# Fitting a nanobody to a dehydratase surface

How does a binder hold a surface where exposed backbone, hydrophobic side chains and charges lie side by side? Polar groups that give up water need new partners, while nonpolar ones need a close fit. That was the problem posed by this site on beta-hydroxyacyl-ACP dehydratase from Hyphomicrobiales. All structures and binding effects here were inferred by computation, not observed in experiments.

The target sequence: MRLEYFQMLDGIERLDTAGSICAIASVPAASSVFEGHFPGHPIVPGVLLLETMAQASGYMLLALDGFRRMPFFAKATEVNFRSFVRPGDRLSIEAERVHDGSGYVVTRGTIRRGGARVCDAQMMFRLVAFPSPELERHVRSEGVRLSFLSPAEASDG

The starting nanobody: DVQLVESGGGLVQPGGSLRLSCAASGRTFSDYAMGWFRQAPGKEREFVVAINFRGLRYDAVSLEGRFTISRDNAKNTVYLQINSLRPEDTAVYYCASTRTGNVRKLIDPKYYDYWGQGTLVTVSS

Here is the predicted structure of the unmutated complex.
């Protein structure tokens, strides 16, 4: 994880073709986020845990769509923060598609530490055309980093 | 050129387990995504699981997580662990390789460049 850059996932372990994903992340020992949240008591902000689940959902949807459309995070509901997450924690992030609507997809996400749930949420995404070629290239380069695409496929339209 | 050889097939009872192996020979095994497909008598070849060149695993939903792929790049070998075997799992199981990471292509046999000869799994009471 690089919290200050919103790069929340370190890798993907599994993708189910029906619409589920398992991702991993390790919380860094140091970050500028922890200098302010909180001094002497570093805790990952709950909003960044929500972002982590949203990224797992978003990359699942991208991979299943062949990186053709961009999932924009439109709504979160039933968001629960159950335990503090601290530097050095190793996280598993699970997301699943629970509804595939007209132009919208609903997912459910869960973050675990050692099998215990630390947070969960329901999220809604709008699938739209990429707003720019620059954003598409960035998302595809993340697809290569996370192993959804080969380097040759990073430039594939 | 890649040559693929499956092994580990056989006769098992329902509820049993098997581990299939796929030994690869030839160039740069670590550059390939590897897939397992199966073909029951009178049916089309169907996707089971795949693992890409960096270890991301892709599962078919209909198999309910009973099939687990893994790879050992040092031994140029891919494994398929099959648990809770059912009679409908009876098929010839094929190992295959491709250079794509795209999930829509990984589930489609026509995007695989190299194929093994297959190993028969029979599940009977």
């Amino acid at each position: 994880m690089r919290l200050e850059y919103f790069q929340m996932l370190d890798g993907i372990e599994r993708l189910d073709t029906a619409g589920s994903i398992c991702a991993i992340a390790s919380v860094p020992a140091a970050s500028s986020v922890f200098e302010g949240h909180f001094p002497g008591h570093p805790i990952v902000p709950g909003v960044l845990l929500l972002e982590t689940m949203a990224q797992a959902s978003g990359y699942m949807l991208l991979a299943l769509d062949g990186f053709r459309r961009m999932p924009f995070f439109a709504k979160a509901t039933e968001v629960n923060f159950r335990s503090f997450v601290r530097p050095g924690d190793r996280l598993s992030i699970e997301a699943e598609r629970v509804h595939d609507g007209s132009g919208y997809v609903v997912t459910r996400g869960t973050i675990r530490r050692g099998g215990a749930r630390v947070c969960d949420a329901q999220m809604m995404f709008r699938l739209v055309a990429f707003p720019s070629p620059e954003l598409e290239r960035h998302v595809r380069s993340e697809g290569v980093r996370l192993s959804f695409l080969s380097p040759a496929e990073a430039s594939d339209g | 050129d890649v040559q693929l050889v499956e092994s580990g097939g056989g006769l098992v009872q329902p509820g049993g387990s098997l581990r299939l192996s796929c030994a690869a020979s030839g160039r740069t095994f670590s550059d390939y995504a590897m897939g397992w497909f199966r073909q029951a008598p009178g049916k089309e070849r169907e996707f089971v699981v795949a693992i890409n060149f960096r270890g991301l695993r892709y599962d078919a939903v209909s198999l309910e997580g009973r099939f687990t792929i893994s790879r050992d790049n040092a031994k140029n070998t891919v494994y398929l662990q099959i648990n809770s075997l059912r009679p409908e799992d009876t098929a010839v199981y094929y190992c295959a390789s491709t250079r794509t990471g795209n999930v829509r292509k990984l589930i489609d046999p026509k995007y695989y460049d190299y194929w093994g000869q297959g190993t028969l799994v029979t599940v009977s009471s």

Residues were numbered sequentially along each chain, not by an antibody scheme. At the outset, the binder's CDR2 loop paired its backbone with the target strand around Glu13 and Leu15, while CDR3 reached target Ala63, Asp65 and Glu153. Each mutant was built from the working design, the best so far, and compared with it.

## The CDR2 and CDR3 contacts

The first mutant combined F53H and L56Y in CDR2, and its predicted binding was weaker. Binder Phe53 had rested against target Ser150, and Leu56 against target Ile12, Glu13, Arg14 and Phe148. Tyrosine may have been too bulky there, but the mutant could not be placed reliably, and neither mutation could be blamed alone.

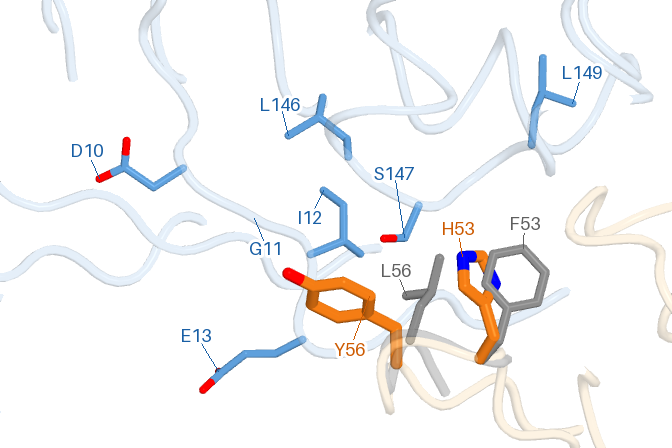
F53H and L56Y near target Ile12, Glu13 and Ser147, with old side chains gray, new ones orange and target residues blue. Only one of the repeated predictions is pictured each time, with dashes for its possible hydrogen bonds; the text counts only contacts that most of the models share.

R104S, in CDR3, was predicted to be harmless. The arginine had touched target Asp65 and hydrogen-bonded to its backbone, but sat near the positive target Arg68. Serine kept no lasting contact, so lost attraction perhaps offset relieved repulsion. Arginine stayed.

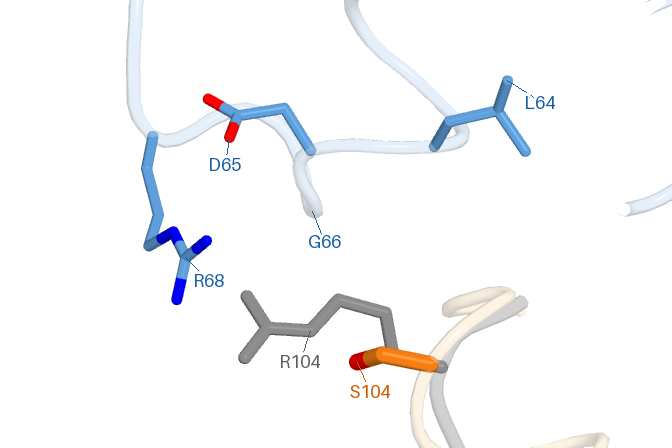
R104S beside target Leu64, Asp65, Gly66 and Arg68.

I107Y made the nanobody less likely to bind, by the model, and was dropped. Ile107 in CDR3 had only grazed target Thr17, yet with tyrosine no dependable complex emerged. So slight a contact did not explain the loss.

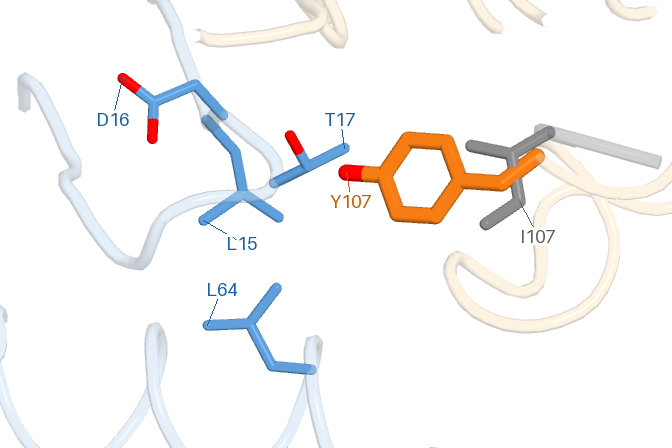
I107Y near target Leu15, Thr17 and Leu64.

With T100L, predicted binding was much stronger. This CDR3 threonine had hydrogen-bonded to target Glu153, whereas leucine lay against that residue. Meanwhile, binder Asn52 gained a further hydrogen bond to target Ser147, and the backbone of binder Asn102 bonded to Glu153. Glutamate has a nonpolar stem, and covering it may have settled the neighboring loops. This became the working design.

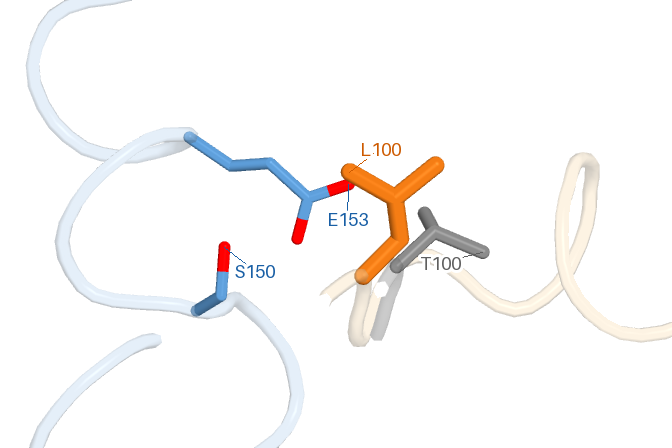
T100L beside target Ser150 and Glu153.

## The target's strand and flanking helices

R104Q left predicted binding essentially unchanged. In the working design, the arginine now touched target Leu64, Asp65 and Gly66 and hydrogen-bonded to the Leu64 backbone. Glutamine preserved that bond and the Gly66 contact, and traded the remaining packing for a hydrogen bond to target Arg68. The exchange seemed even and was not adopted.

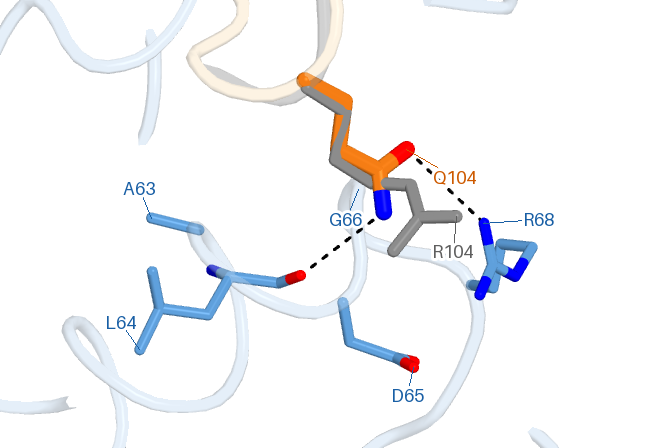
R104Q near target Leu64, Gly66 and Arg68.

Together, L56I and N102S were predicted to impair binding severely. In CDR2, isoleucine retained target Ile12 and reached Ser147, but gave up leucine's contacts with Glu13, Arg14 and Phe148. In CDR3, serine added a hydrogen bond to target Glu153 but left Leu149. Binder Asn52 also lost a bond to Ser147. Poorer packing at either position could have been responsible, and the pair was rejected.

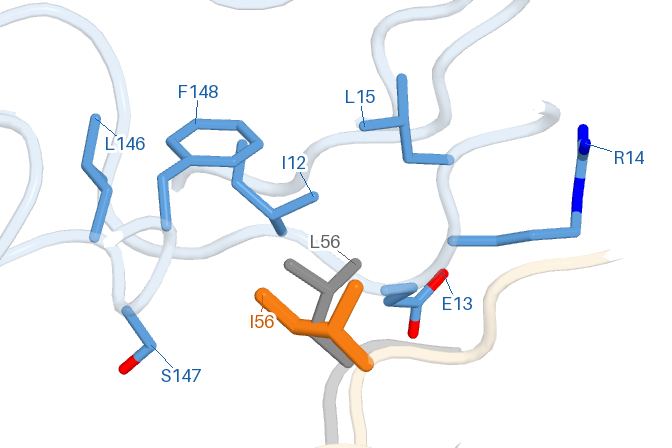
L56I among target Ile12, Glu13, Arg14, Ser147 and Phe148.

The CDR3 mutant carrying G101A and I107G was far less likely to bind, by the model. Alanine kept the backbone hydrogen bond to target Glu153 and added contact with Leu149. Gly107 lost the faint touch on target Thr17, and binder Asn52 again lost a bond to Ser147. Removing isoleucine may have loosened the loop, although the effects could not be separated. Neither mutation was kept.

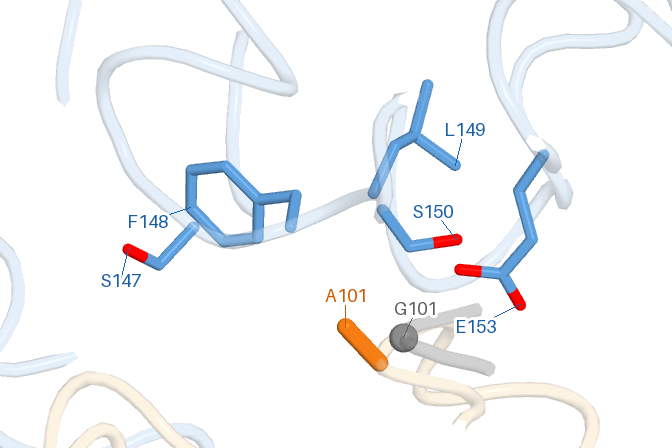
G101A near target Phe148, Leu149 and Glu153.

D59S with R104Q was predicted to improve binding. In CDR2, serine made the same backbone bonds to target Leu15 and Thr17 as aspartate had. Gln104 kept arginine's bond to the target Leu64 backbone and its contact with Gly66, and binder Phe53 gained contact with target Ser147. Since R104Q alone had been neutral, the gain probably came from D59S or the combination, perhaps through removing a negative charge near target Asp16. Both mutations entered the working design.

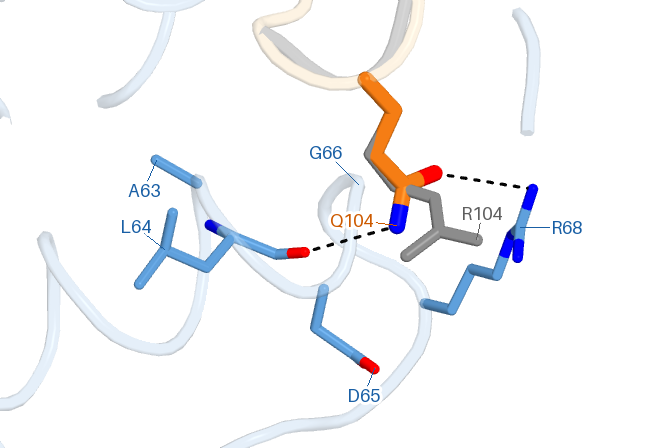
R104Q alongside target Leu64, Asp65 and Gly66.

Predicted binding was weaker with F53T and Y58V, which replaced CDR2 rings with small branched side chains. Thr53 lost phenylalanine's contact with target Ser147, and Val58 only brushed target Leu15 and Thr17, where tyrosine had packed against Leu15. Binder Arg54 gained a bond to the target Val144 backbone, while Gln104 left Gly66. The smaller residues probably covered too little surface, and both rings stayed.

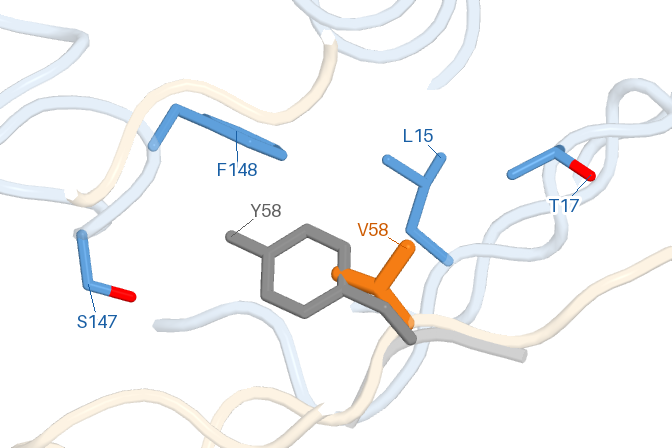
Y58V near target Leu15, Thr17 and Phe148.

S59Q made no appreciable difference to predicted binding. Glutamine maintained the backbone pairing with target Leu15 and Thr17, lay against Arg14 and Asp16, and hydrogen-bonded to Asp16. However, an additional bond to Thr17 disappeared, and binder Arg57 came near the likewise positive Arg14. Gains and costs may have cancelled, and serine remained.

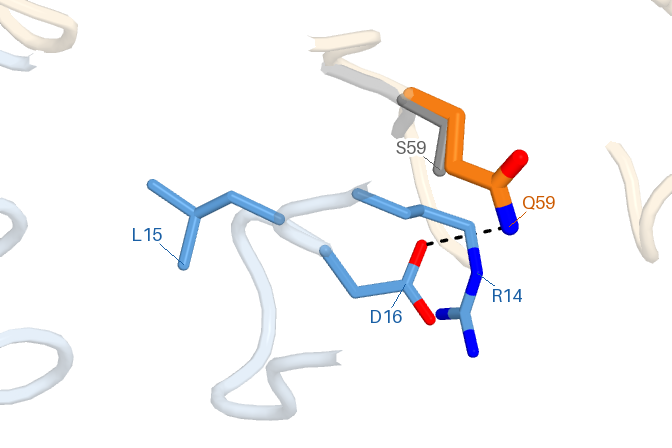
S59Q beside target Arg14, Leu15 and Asp16.

## Around the target's C-terminal segment

K105Y was predicted to be very harmful and was discarded. Lys105 in CDR3 had formed a salt bridge with target Glu153, which a neutral aromatic ring could not reproduce. Loss of that charge pair was a plausible cause, though the mutant gave no trustworthy bound structure to inspect.

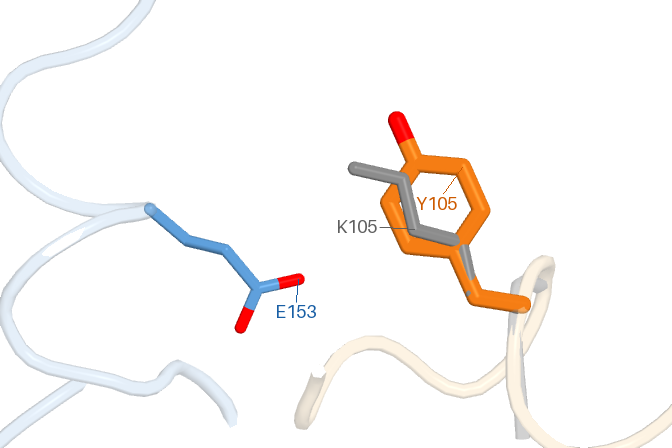
K105Y with target Glu153.

Combining R54N with Q104R was predicted to impair binding. Asn54 in CDR2 kept arginine's contact with target Ser147 and added a hydrogen bond, but binder Asn52 lost a bond to that serine and Phe53 lost its contact. Arg104 touched target Asp65 and Gly66, lacked glutamine's bond to Leu64, and approached the positive Arg68. Given the earlier tolerance at position 104, competition for Ser147 seemed the likelier cause. The working design stood.

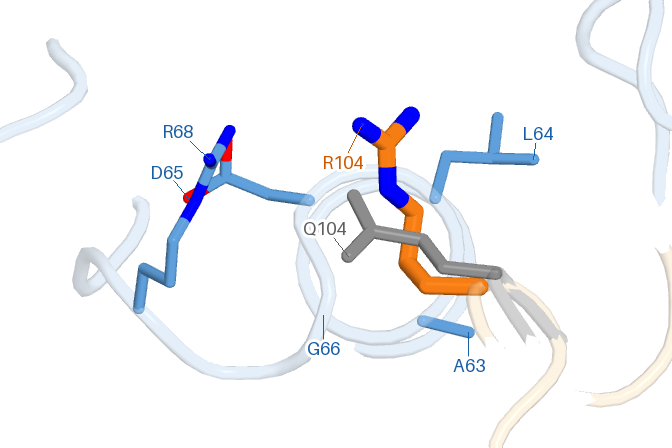
Q104R near target Leu64, Asp65, Gly66 and Arg68.

For Y58L with L100T, predicted binding was much weaker. Leu58 still touched target Leu15 and added Asp16, while Thr100 went back from packing against target Glu153 to hydrogen-bonding with it. Binder Asn102 lost its backbone bond to Glu153, Phe53 left target Ser147, and Leu56 left target Arg14. Undoing T100L probably explained much of this, leaving the role of Y58L uncertain. Neither was retained.

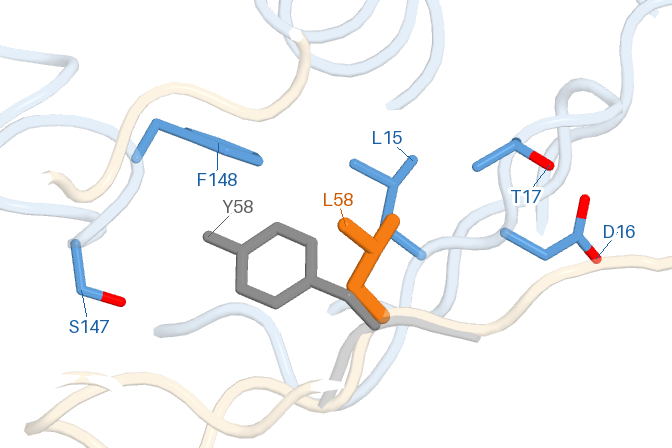
Y58L near target Leu15, Asp16 and Phe148.

G101S, in CDR3, was predicted to be helpful and joined the working design. Serine preserved glycine's backbone bond to target Glu153 and added packing against Leu149, while binder Lys105 gained a salt bridge to target Asp156. A small side chain apparently suited this space. Alanine had made the same local contacts, which cast suspicion on I107G in that earlier pair without proving it.

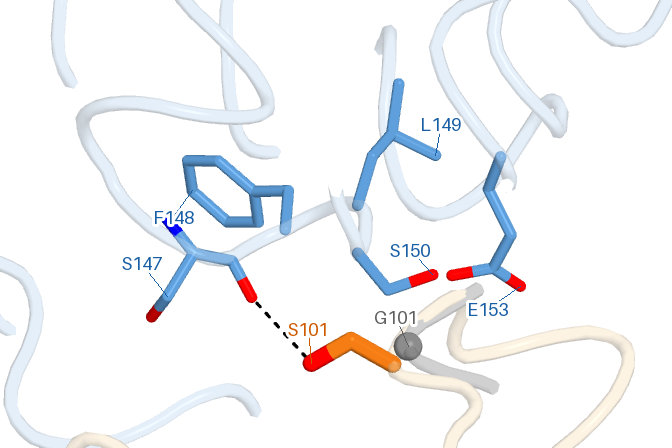
G101S beside target Leu149, Ser150 and Glu153.

By the model, N52R left the nanobody far less likely to bind. This CDR2 asparagine had hydrogen-bonded to both the backbone and side chain of target Ser147. With arginine, no convincing placement was found, perhaps because a long, charged side chain could not fit such close polar contacts. Asparagine stayed.

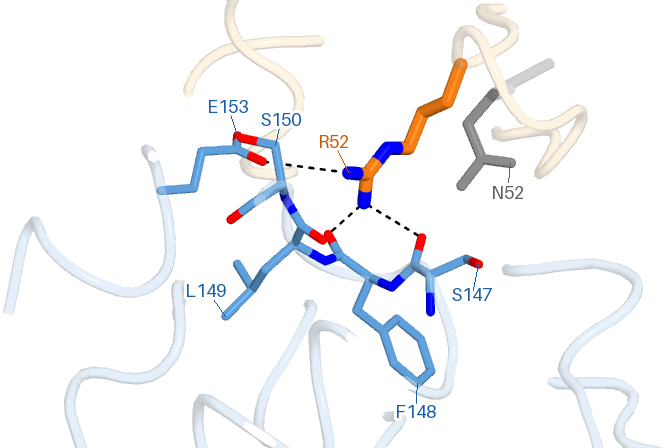
N52R near target Ser147, Phe148 and Leu149.

N52S paired with S101G was predicted to impair binding greatly. Ser52 scarcely reached target Ser147, and Gly101 kept its bond to Glu153 but lost Leu149. Binder Leu56 gained contact with Ser147 as Phe53 lost it, Val103 left target Leu64, and Lys105 lost its bridge to Asp156. The drop exceeded the gain from G101S, suggesting that shortening residue 52 carried its own cost. The pair was set aside.

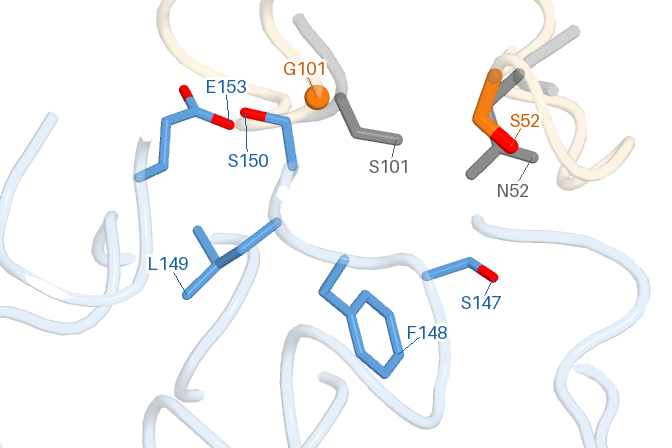
N52S and S101G near target Ser147, Leu149 and Glu153.

## The interface as a whole

The best design carried D59S, T100L, G101S and R104Q. Its predicted binding was much stronger than that of the starting nanobody, and its interface was modelled with confidence.

Its sequence: DVQLVESGGGLVQPGGSLRLSCAASGRTFSDYAMGWFRQAPGKEREFVVAINFRGLRYSAVSLEGRFTISRDNAKNTVYLQINSLRPEDTAVYYCASTRLSNVQKLIDPKYYDYWGQGTLVTVSS

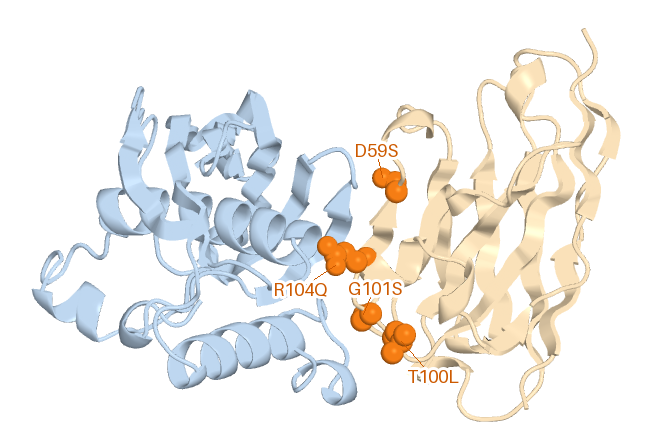
The whole final complex, with the target pale blue, the binder pale orange and side chains that differ from the start as orange spheres.

What did this target want? Along its strand, the predictions favored backbone pairing through binder residues 57 and 59, with Leu56 and Tyr58 covering target Ile12, Phe148 and Leu15. A neutral polar residue suited position 59. At target Ser147, they favored hydrogen bonds from binder Asn52, with Phe53 and Arg54 packed alongside.

In CDR3, they favored surrounding target Glu153 with a hydrophobic leucine at 100, backbone hydrogen bonds from a small Ser101 and from Asn102, and a positive Lys105 that also reached target Asp156. Position 104 tolerated arginine, glutamine or serine.

The clearest things to avoid, by the model, were replacing Asn52, returning to threonine at 100, and placing tyrosine at 105 or 107. Changes at 53, 54, 56, 58 and 102 also accompanied weaker predicted binding, but only in paired mutations, so those warnings were less certain.